# Binder replacements against creatinine amidohydrolase

A tyrosine projects from a helix of the target, creatinine amidohydrolase from Actinomycetes, and meets both helices of a 64-residue minibinder.

Target sequence: MDISAARSADTAEVDLLLVPVGATEQHGPHLPLGTDTTVALAVATRLGLPTTAPIAFGASGEHEGFPGTISIGTETLAAVLVETGRSACRWARRICFVNGHGGNVPALVTATTLLRYEGRDVAWHACGVPGADAHAGRHETSVMLALAPDDVALDRAEPGNTAPLRDLMPALRAGSIRDVSPNGVLGDPTGASAGEGAETIAVMAAALRDAVADWRVTEHGRLS

Starting binder: MLSFDKQFEELAKFLTKYFFRYHKIDGVSDDSDEEIQKEALKLIEKVRKSFENMEEEIEEDNYG

The two are predicted to dock like this:
Amino acid sequence: MDISAARSADTAEVDLLLVPVGATEQHGPHLPLGTDTTVALAVATRLGLPTTAPIAFGASGEHEGFPGTISIGTETLAAVLVETGRSACRWARRICFVNGHGGNVPALVTATTLLRYEGRDVAWHACGVPGADAHAGRHETSVMLALAPDDVALDRAEPGNTAPLRDLMPALRAGSIRDVSPNGVLGDPTGASAGEGAETIAVMAAALRDAVADWRVTEHGRLS
Amino acid sequence: MLSFDKQFEELAKFLTKYFFRYHKIDGVSDDSDEEIQKEALKLIEKVRKSFENMEEEIEEDNYG
Repeated sequence: MDISAARSADTAEVDLLLVPVGATEQHGPHLPLGTDTTVALAVATRLGLPTTAPIAFGASGEHEGFPGTISIGTETLAAVLVETGRSACRWARRICFVNGHGGNVPALVTATTLLRYEGRDVAWHACGVPGADAHAGRHETSVMLALAPDDVALDRAEPGNTAPLRDLMPALRAGSIRDVSPNGVLGDPTGASAGEGAETIAVMAAALRDAVADWRVTEHGRLS
Repeated sequence: MLSFDKQFEELAKFLTKYFFRYHKIDGVSDDSDEEIQKEALKLIEKVRKSFENMEEEIEEDNYG
């Protein structure tokens, strides 16, 4: 059930609410600014559970310097998450924030730690698959080819910095993506396909479904 | 992007503000300001430990 299309009386008894958390940030020359938001929403809606409209502005400070990026910052995102959780828990028993962007994680941890201290049964889940490129690479490009092929400028797709993420992390923590990748890509979108995208979405949805069914929330609010 | 130490400092200020709001303004408790701040420090330390663990986990996750 899309909550934004539901009427108030239809939400009186919600056991689990999904809240997609995305971003507005550069995704190289070929992917739209809303990629993280589109992916988080698509994964969440595949569960068939009550789902809100996505939070479309995230913490994207590492992407500042690329036009089109709109970061609300970590502190503001944490406030949005806390107030969303406080309000929705008046009628929803549990909340899972379905996250599409790694830069949102400090805000998600902080907000869910506070909300859980307040006695609310909230968690967050990271959308991702093992071995995926860090940004705008093969997996994200494939997912977007499956979800919104008209929004992918595949003829503009180019490899970026293909170094392993662990080798890039110190520079990313100290600076910005522009410092290590002039085109904004961390990975290689070559070989992306809608077929791979559909498989990747199914894997992410199955992982979320399993995590929700198990409901094991870690000390930092993560749904395993 | 700020380092984890600097991000934590900003988020610690956020937690202090929202923890105080929960206890005083939202009417959950009649504890003194000092008691509320002691509880906020416990929560802040829990988040700090979480950030230490996340640095290891983030290296295993993609940035999306």

All structures and binding changes here come from computer prediction, not measurement. Each candidate is made from the current lead, initially the starting binder, and compared with it.

## Candidate 1: E39P and Y63M

Do E39P and Y63M together help or harm binding?

Result: They harm predicted binding. In the lead, binder Glu39 grazes target Tyr117, and binder Tyr63 rests on target Gly102. The candidate cannot be placed reliably, so its contacts are unknown. Proline may disturb the second helix, but either replacement could be responsible.

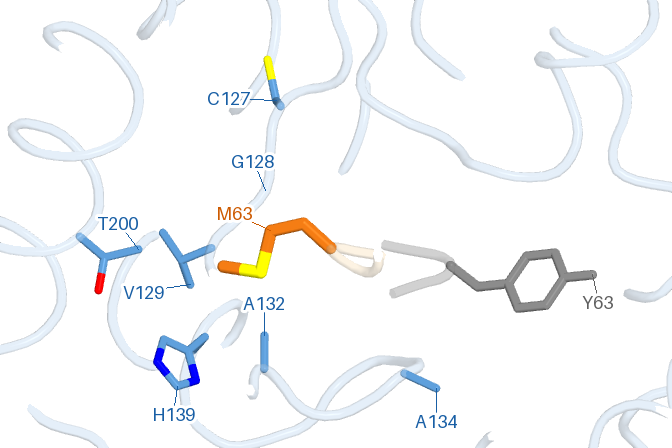
Y63M, overlaid on the earlier design's pose near target Val129, Ala132 and Ala134, with the old side chain gray, the new one orange and target residues blue. These views use one predicted model apiece and draw its polar contacts as dashes; a bond that most other predictions lack is treated as absent in the text.

## Candidate 2: Y22D and H23Y

Would a binder carrying Y22D and H23Y lose grip?

Result: Yes, its grip is expected to loosen. On the binder's first helix, Tyr22 lies against target Glu118 and His23 brushes target Tyr117. The new arrangement is uncertain, though an aspartate near that glutamate might be repelled.

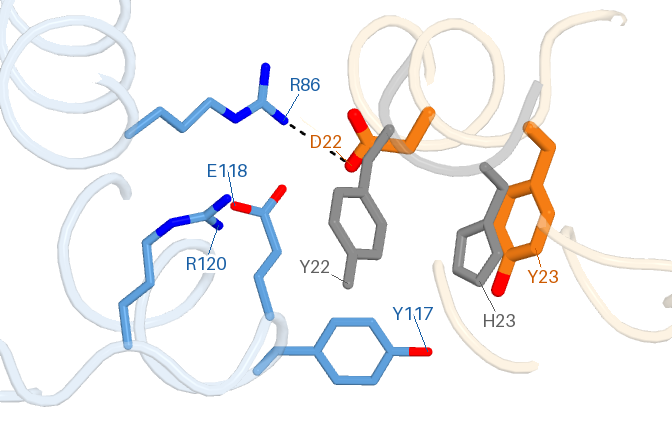
Y22D and H23Y near target Arg86, Tyr117, Glu118 and Arg120.

## Candidate 3: F4L and F14H

How does the candidate with F4L and F14H compare with the current lead?

Result: Its predicted affinity falls short. Binder Phe4 only skims target Arg173, whereas binder Phe14 covers target Glu75, Ala78, Ala79, Val82 and Thr110. Polar histidine may suit that largely nonpolar patch poorly, but there is no dependable structure, and the two effects cannot be separated.

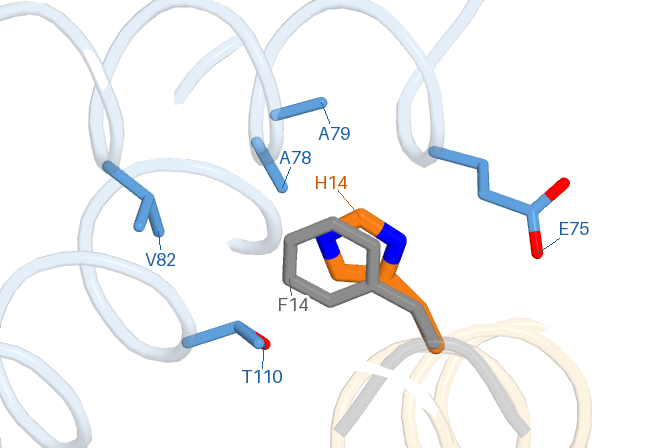
F14H among target Glu75, Ala78, Ala79, Val82 and Thr110.

## Candidate 4: Y18F

Does Y18F raise, lower or preserve binding?

Result: It roughly preserves predicted binding and is not kept. The binder's ring still lies on target Val82 and Glu83 and now meets Ala79, suggesting that the hydroxyl contributes little.

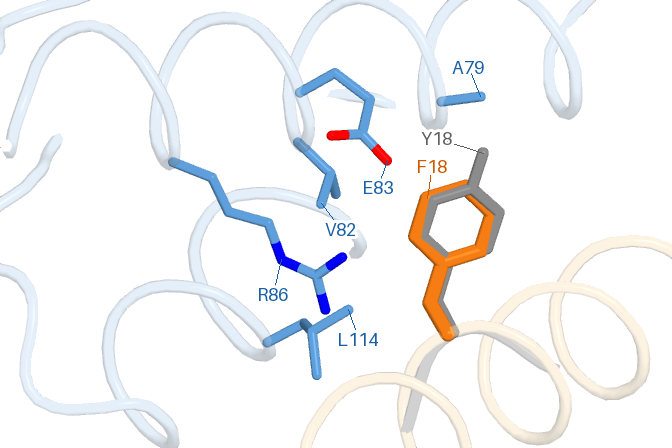
Y18F beside target Ala79, Val82 and Glu83.

## Candidate 5: H23D and E55Y

Do H23D and E55Y help or harm?

Result: The pair harms modelled binding. In the lead, binder His23 and Glu55 lightly touch target Tyr117 and Arg173, respectively. These faint contacts do not explain the loss, and the candidate's position is unresolved.

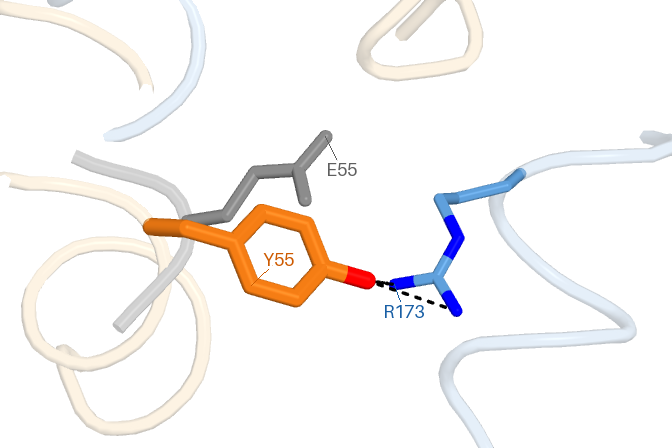
E55Y beside target Arg173.

## Candidate 6: L15N and N62T

Would L15N with N62T loosen the binder's grip?

Result: Yes, the predicted grip loosens. Binder Leu15 nestles against target Thr110 and Leu114, while Asn62, in the binder's tail, meets target Ala132. No trustworthy placement emerges afterward. Losing leucine's hydrophobic packing is a plausible cause, although N62T may contribute.

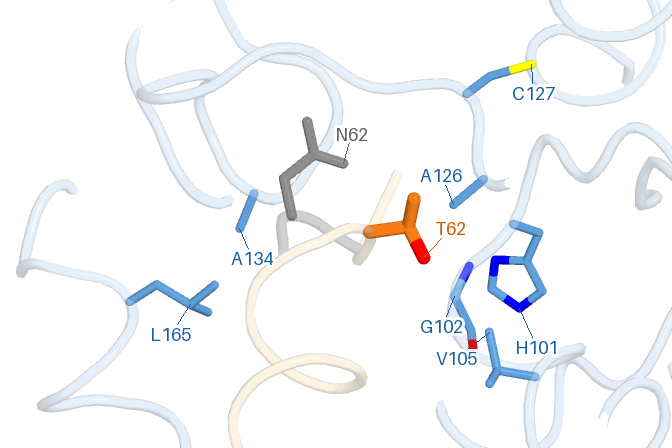
N62T near target His101, Gly102, Cys127 and Ala134.

## Candidate 7: F4D and E39I

How does affinity with F4D and E39I compare with the lead's?

Result: It is predicted to fall short, so the starting binder remains the lead. Binder Phe4 and Glu39 make only glancing contact with target Arg173 and Tyr117, respectively. Without a reliable model of the new complex, the cause stays open.

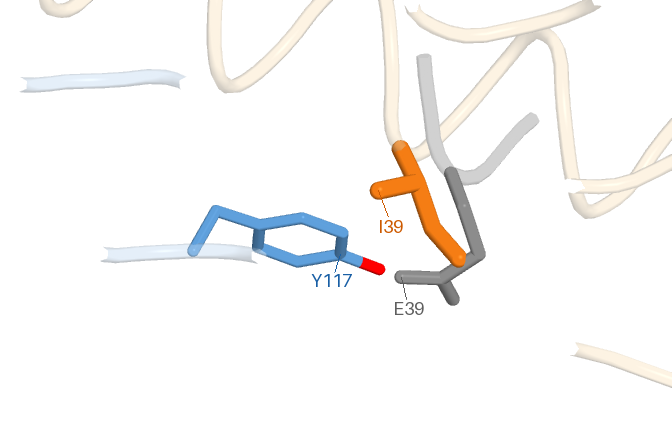
E39I beside target Tyr117.

## Candidate 8: S3N and L11M

Do S3N and L11M raise, lower or preserve binding?

Result: They raise predicted binding, and both enter the lead. Binder Asn3, like the serine, hardly reaches target Arg173. In the first helix, binder Met11 keeps leucine's contacts with target Thr74 and Thr110, leaves Pro106 and gains Glu75 and Ala78. Binder Met1 and Leu2 also gain backbone hydrogen bonds to target Gly61 and Leu172, respectively. Flexible methionine may fit this surface better, but neither replacement is tested alone.

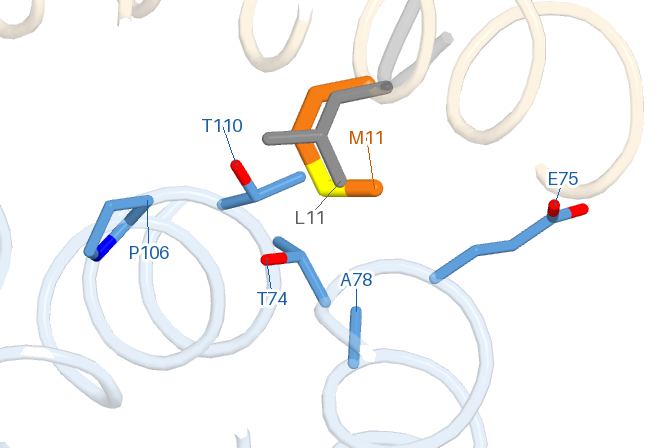
L11M among target Thr74, Glu75, Ala78, Pro106 and Thr110.

## Candidate 9: E59I

Does E59I help or harm binding?

Result: It helps greatly in the prediction and is carried forward. Glu59, on the binder's second helix, has no lasting target contact, whereas isoleucine packs against target Leu165, Arg166 and Met169. It probably covers a hydrophobic patch that suits a charged glutamate poorly. Nearby, binder Glu56 gains a salt bridge to target Arg166.

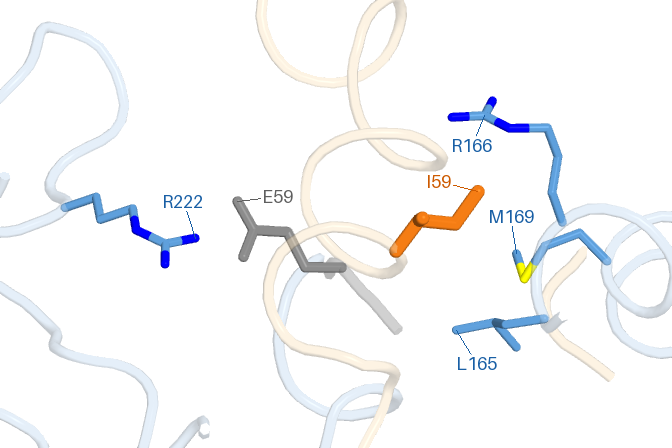
E59I with target Leu165, Arg166 and Met169.

## Candidate 10: F51M

Would the F51M candidate lose grip?

Result: Yes, its predicted grip loosens sharply, so Phe51 stays. Both side chains touch target Pro106, but binder Met1 loses its backbone hydrogen bonds to target Gly61 and Gly175. A rigid ring against proline may position the binder better than a flexible chain does.

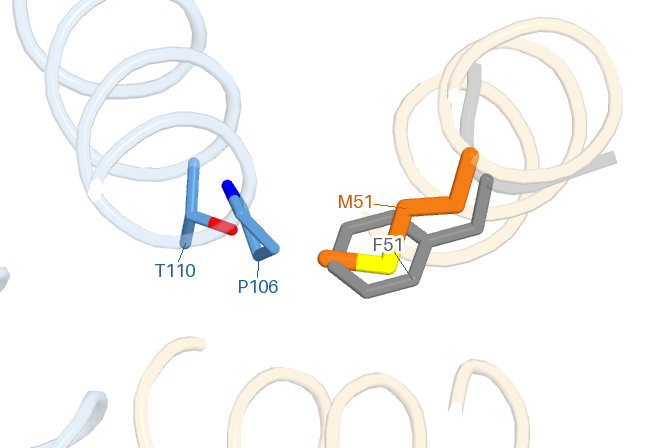
F51M beside target Pro106 and Thr110.

## Candidate 11: E10S

How does E10S compare with the current lead?

Result: It closely matches the lead's computed affinity and is not adopted. Binder Glu10 grazes target Thr74 and Glu75, and serine grazes only the latter, consistent with a peripheral position.

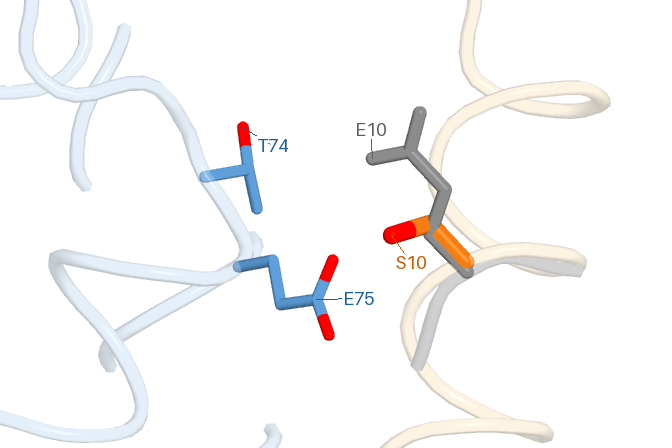
E10S near target Thr74 and Glu75.

## Candidate 12: E57I

Does E57I raise, lower or preserve binding?

Result: It raises predicted binding and joins the lead. Binder position 57, on the second helix, trades a salt bridge with target Arg222 for packing against target Trp124 and His220. Covering those rings is apparently worth more than the charge pair.

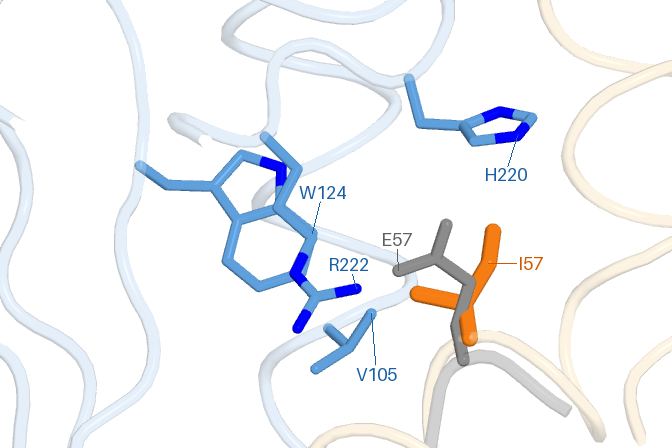
E57I with target Trp124, His220 and Arg222.

## Candidate 13: M1W

Does M1W help or harm?

Result: It harms computed binding and is dropped. Binder Met1 lies on target Ala174 and Gly175, with a backbone hydrogen bond to Gly61. Tryptophan instead packs against target Gly61, Glu62 and Glu64, its backbone bonding to Leu172, Arg173 and Gly175. Binder Gln7 and Tyr63 lose hydrogen bonds, so accommodating the bulky ring may cost more elsewhere than it gains locally.

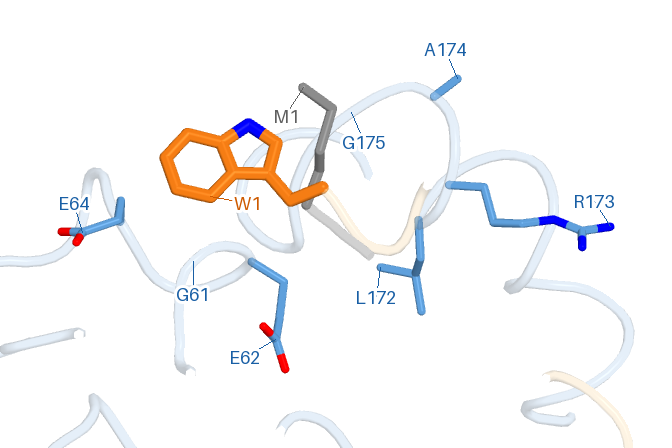
M1W among target Gly61, Glu62, Leu172 and Gly175.

## Candidate 14: F51N

Would F51N weaken the binder's grip?

Result: Yes, a weaker grip is predicted, and the lead stands. Binder Phe51 rests on target Pro106, while the small, polar asparagine finds no stable partner. Together with F51M, this points to a preference for the ring.

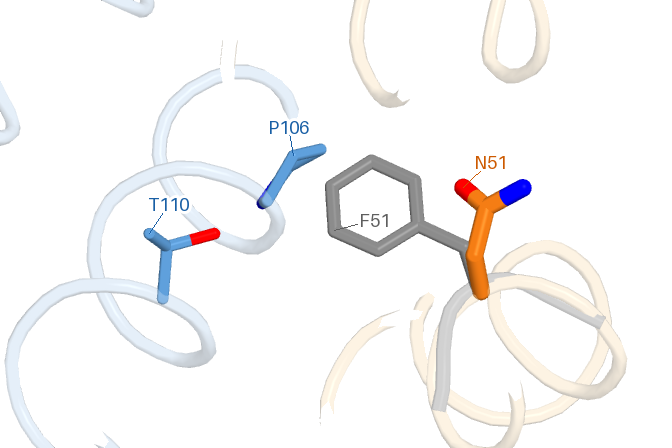
F51N near target Pro106 and Thr110.

## Candidate 15: F4Y

How does F4Y compare with the lead in affinity?

Result: It is predicted to fall short and is set aside. In this lead, binder Phe4 contacts target Pro106, Met169 and Arg173, but tyrosine retains only Pro106. Binder Met1 also changes partners. The added hydroxyl may fit poorly here and displace the binder's N-terminus.

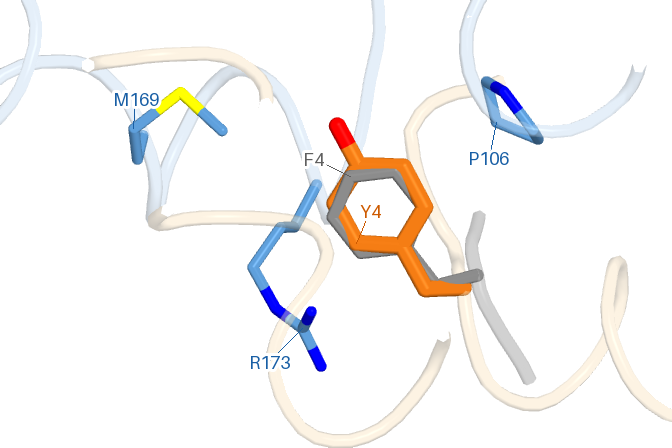
F4Y with target Pro106, Met169 and Arg173.

## Candidate 16: N62G

Does N62G raise, lower or preserve binding?

Result: Predicted binding is roughly preserved, and the lead is unchanged. Binder Asn62 hydrogen-bonds to the backbone of target Val129, whereas glycine merely brushes target Gly102. New contacts, including a backbone hydrogen bond from binder Gly64 to target His135, may offset the loss.

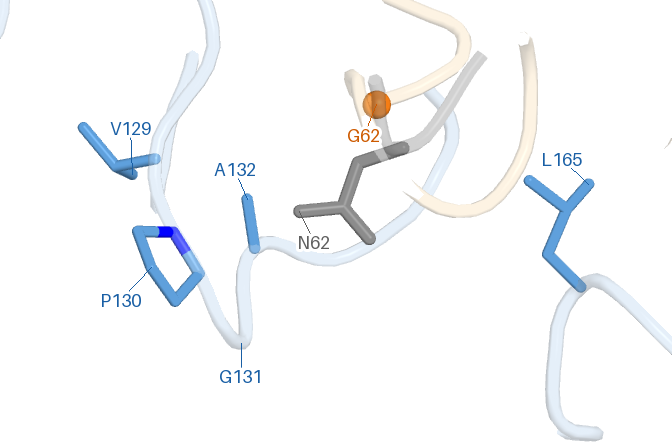
N62G near target Val129, Pro130, Gly131 and Ala132.

## Candidate 17: F19V and N62G

Do F19V and N62G together help or harm?

Result: They help predicted binding, and both are kept. Binder Val19 touches target Tyr117 as phenylalanine does, and binder Gly62 again gives up the bond to target Val129. Binder Tyr18 gains contact with target Leu114, and binder Arg21 gains a salt bridge to target Glu83 while nearing the like-charged Arg86. Since N62G alone is neutral, F19V probably makes the difference, at least in this pairing, though the contacts do not clearly show why.

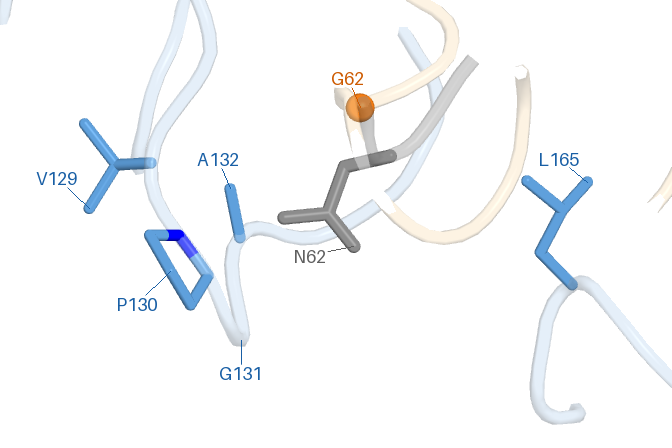
N62G with target Val129, Ala132 and Leu165.

## The final design

Candidate 17 is the best overall, with far better predicted binding than the start. It carries S3N, L11M, F19V, E57I, E59I and N62G.

Final sequence: MLNFDKQFEEMAKFLTKYVFRYHKIDGVSDDSDEEIQKEALKLIEKVRKSFENMEEIIIEDGYG

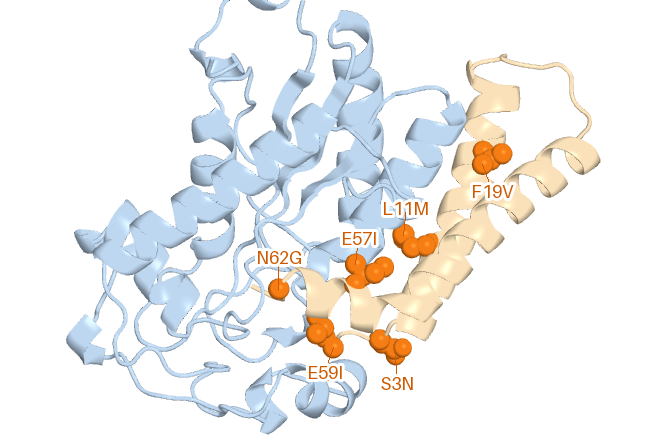
The final complex, with the target pale blue, the binder pale orange and side chains that differ from the start as orange spheres.

## What this target wants from a binder

The predictions favor hydrophobic side chains on the binder's second helix: isoleucine at 59 against target Leu165, Arg166 and Met169, isoleucine at 57 against target Trp124 and His220, and phenylalanine at 51 against target Pro106.

On the first helix, they favor phenylalanine at 4 and accept either tyrosine or phenylalanine at 18. Paired replacements suggest, less firmly, nonpolar residues at binder positions 11, 14 and 15, facing the target surface around Ala78, Thr110 and Leu114, and valine at 19 beside target Tyr117. Binder Asp26, Glu55, Glu56 and Asp61 pair with target arginines, while binder positions 10 and 62 tolerate smaller residues.

The predictions argue against removing the ring at 51, adding a hydroxyl at 4 or placing tryptophan at 1. They also caution against polar replacements in the first helix's hydrophobic face.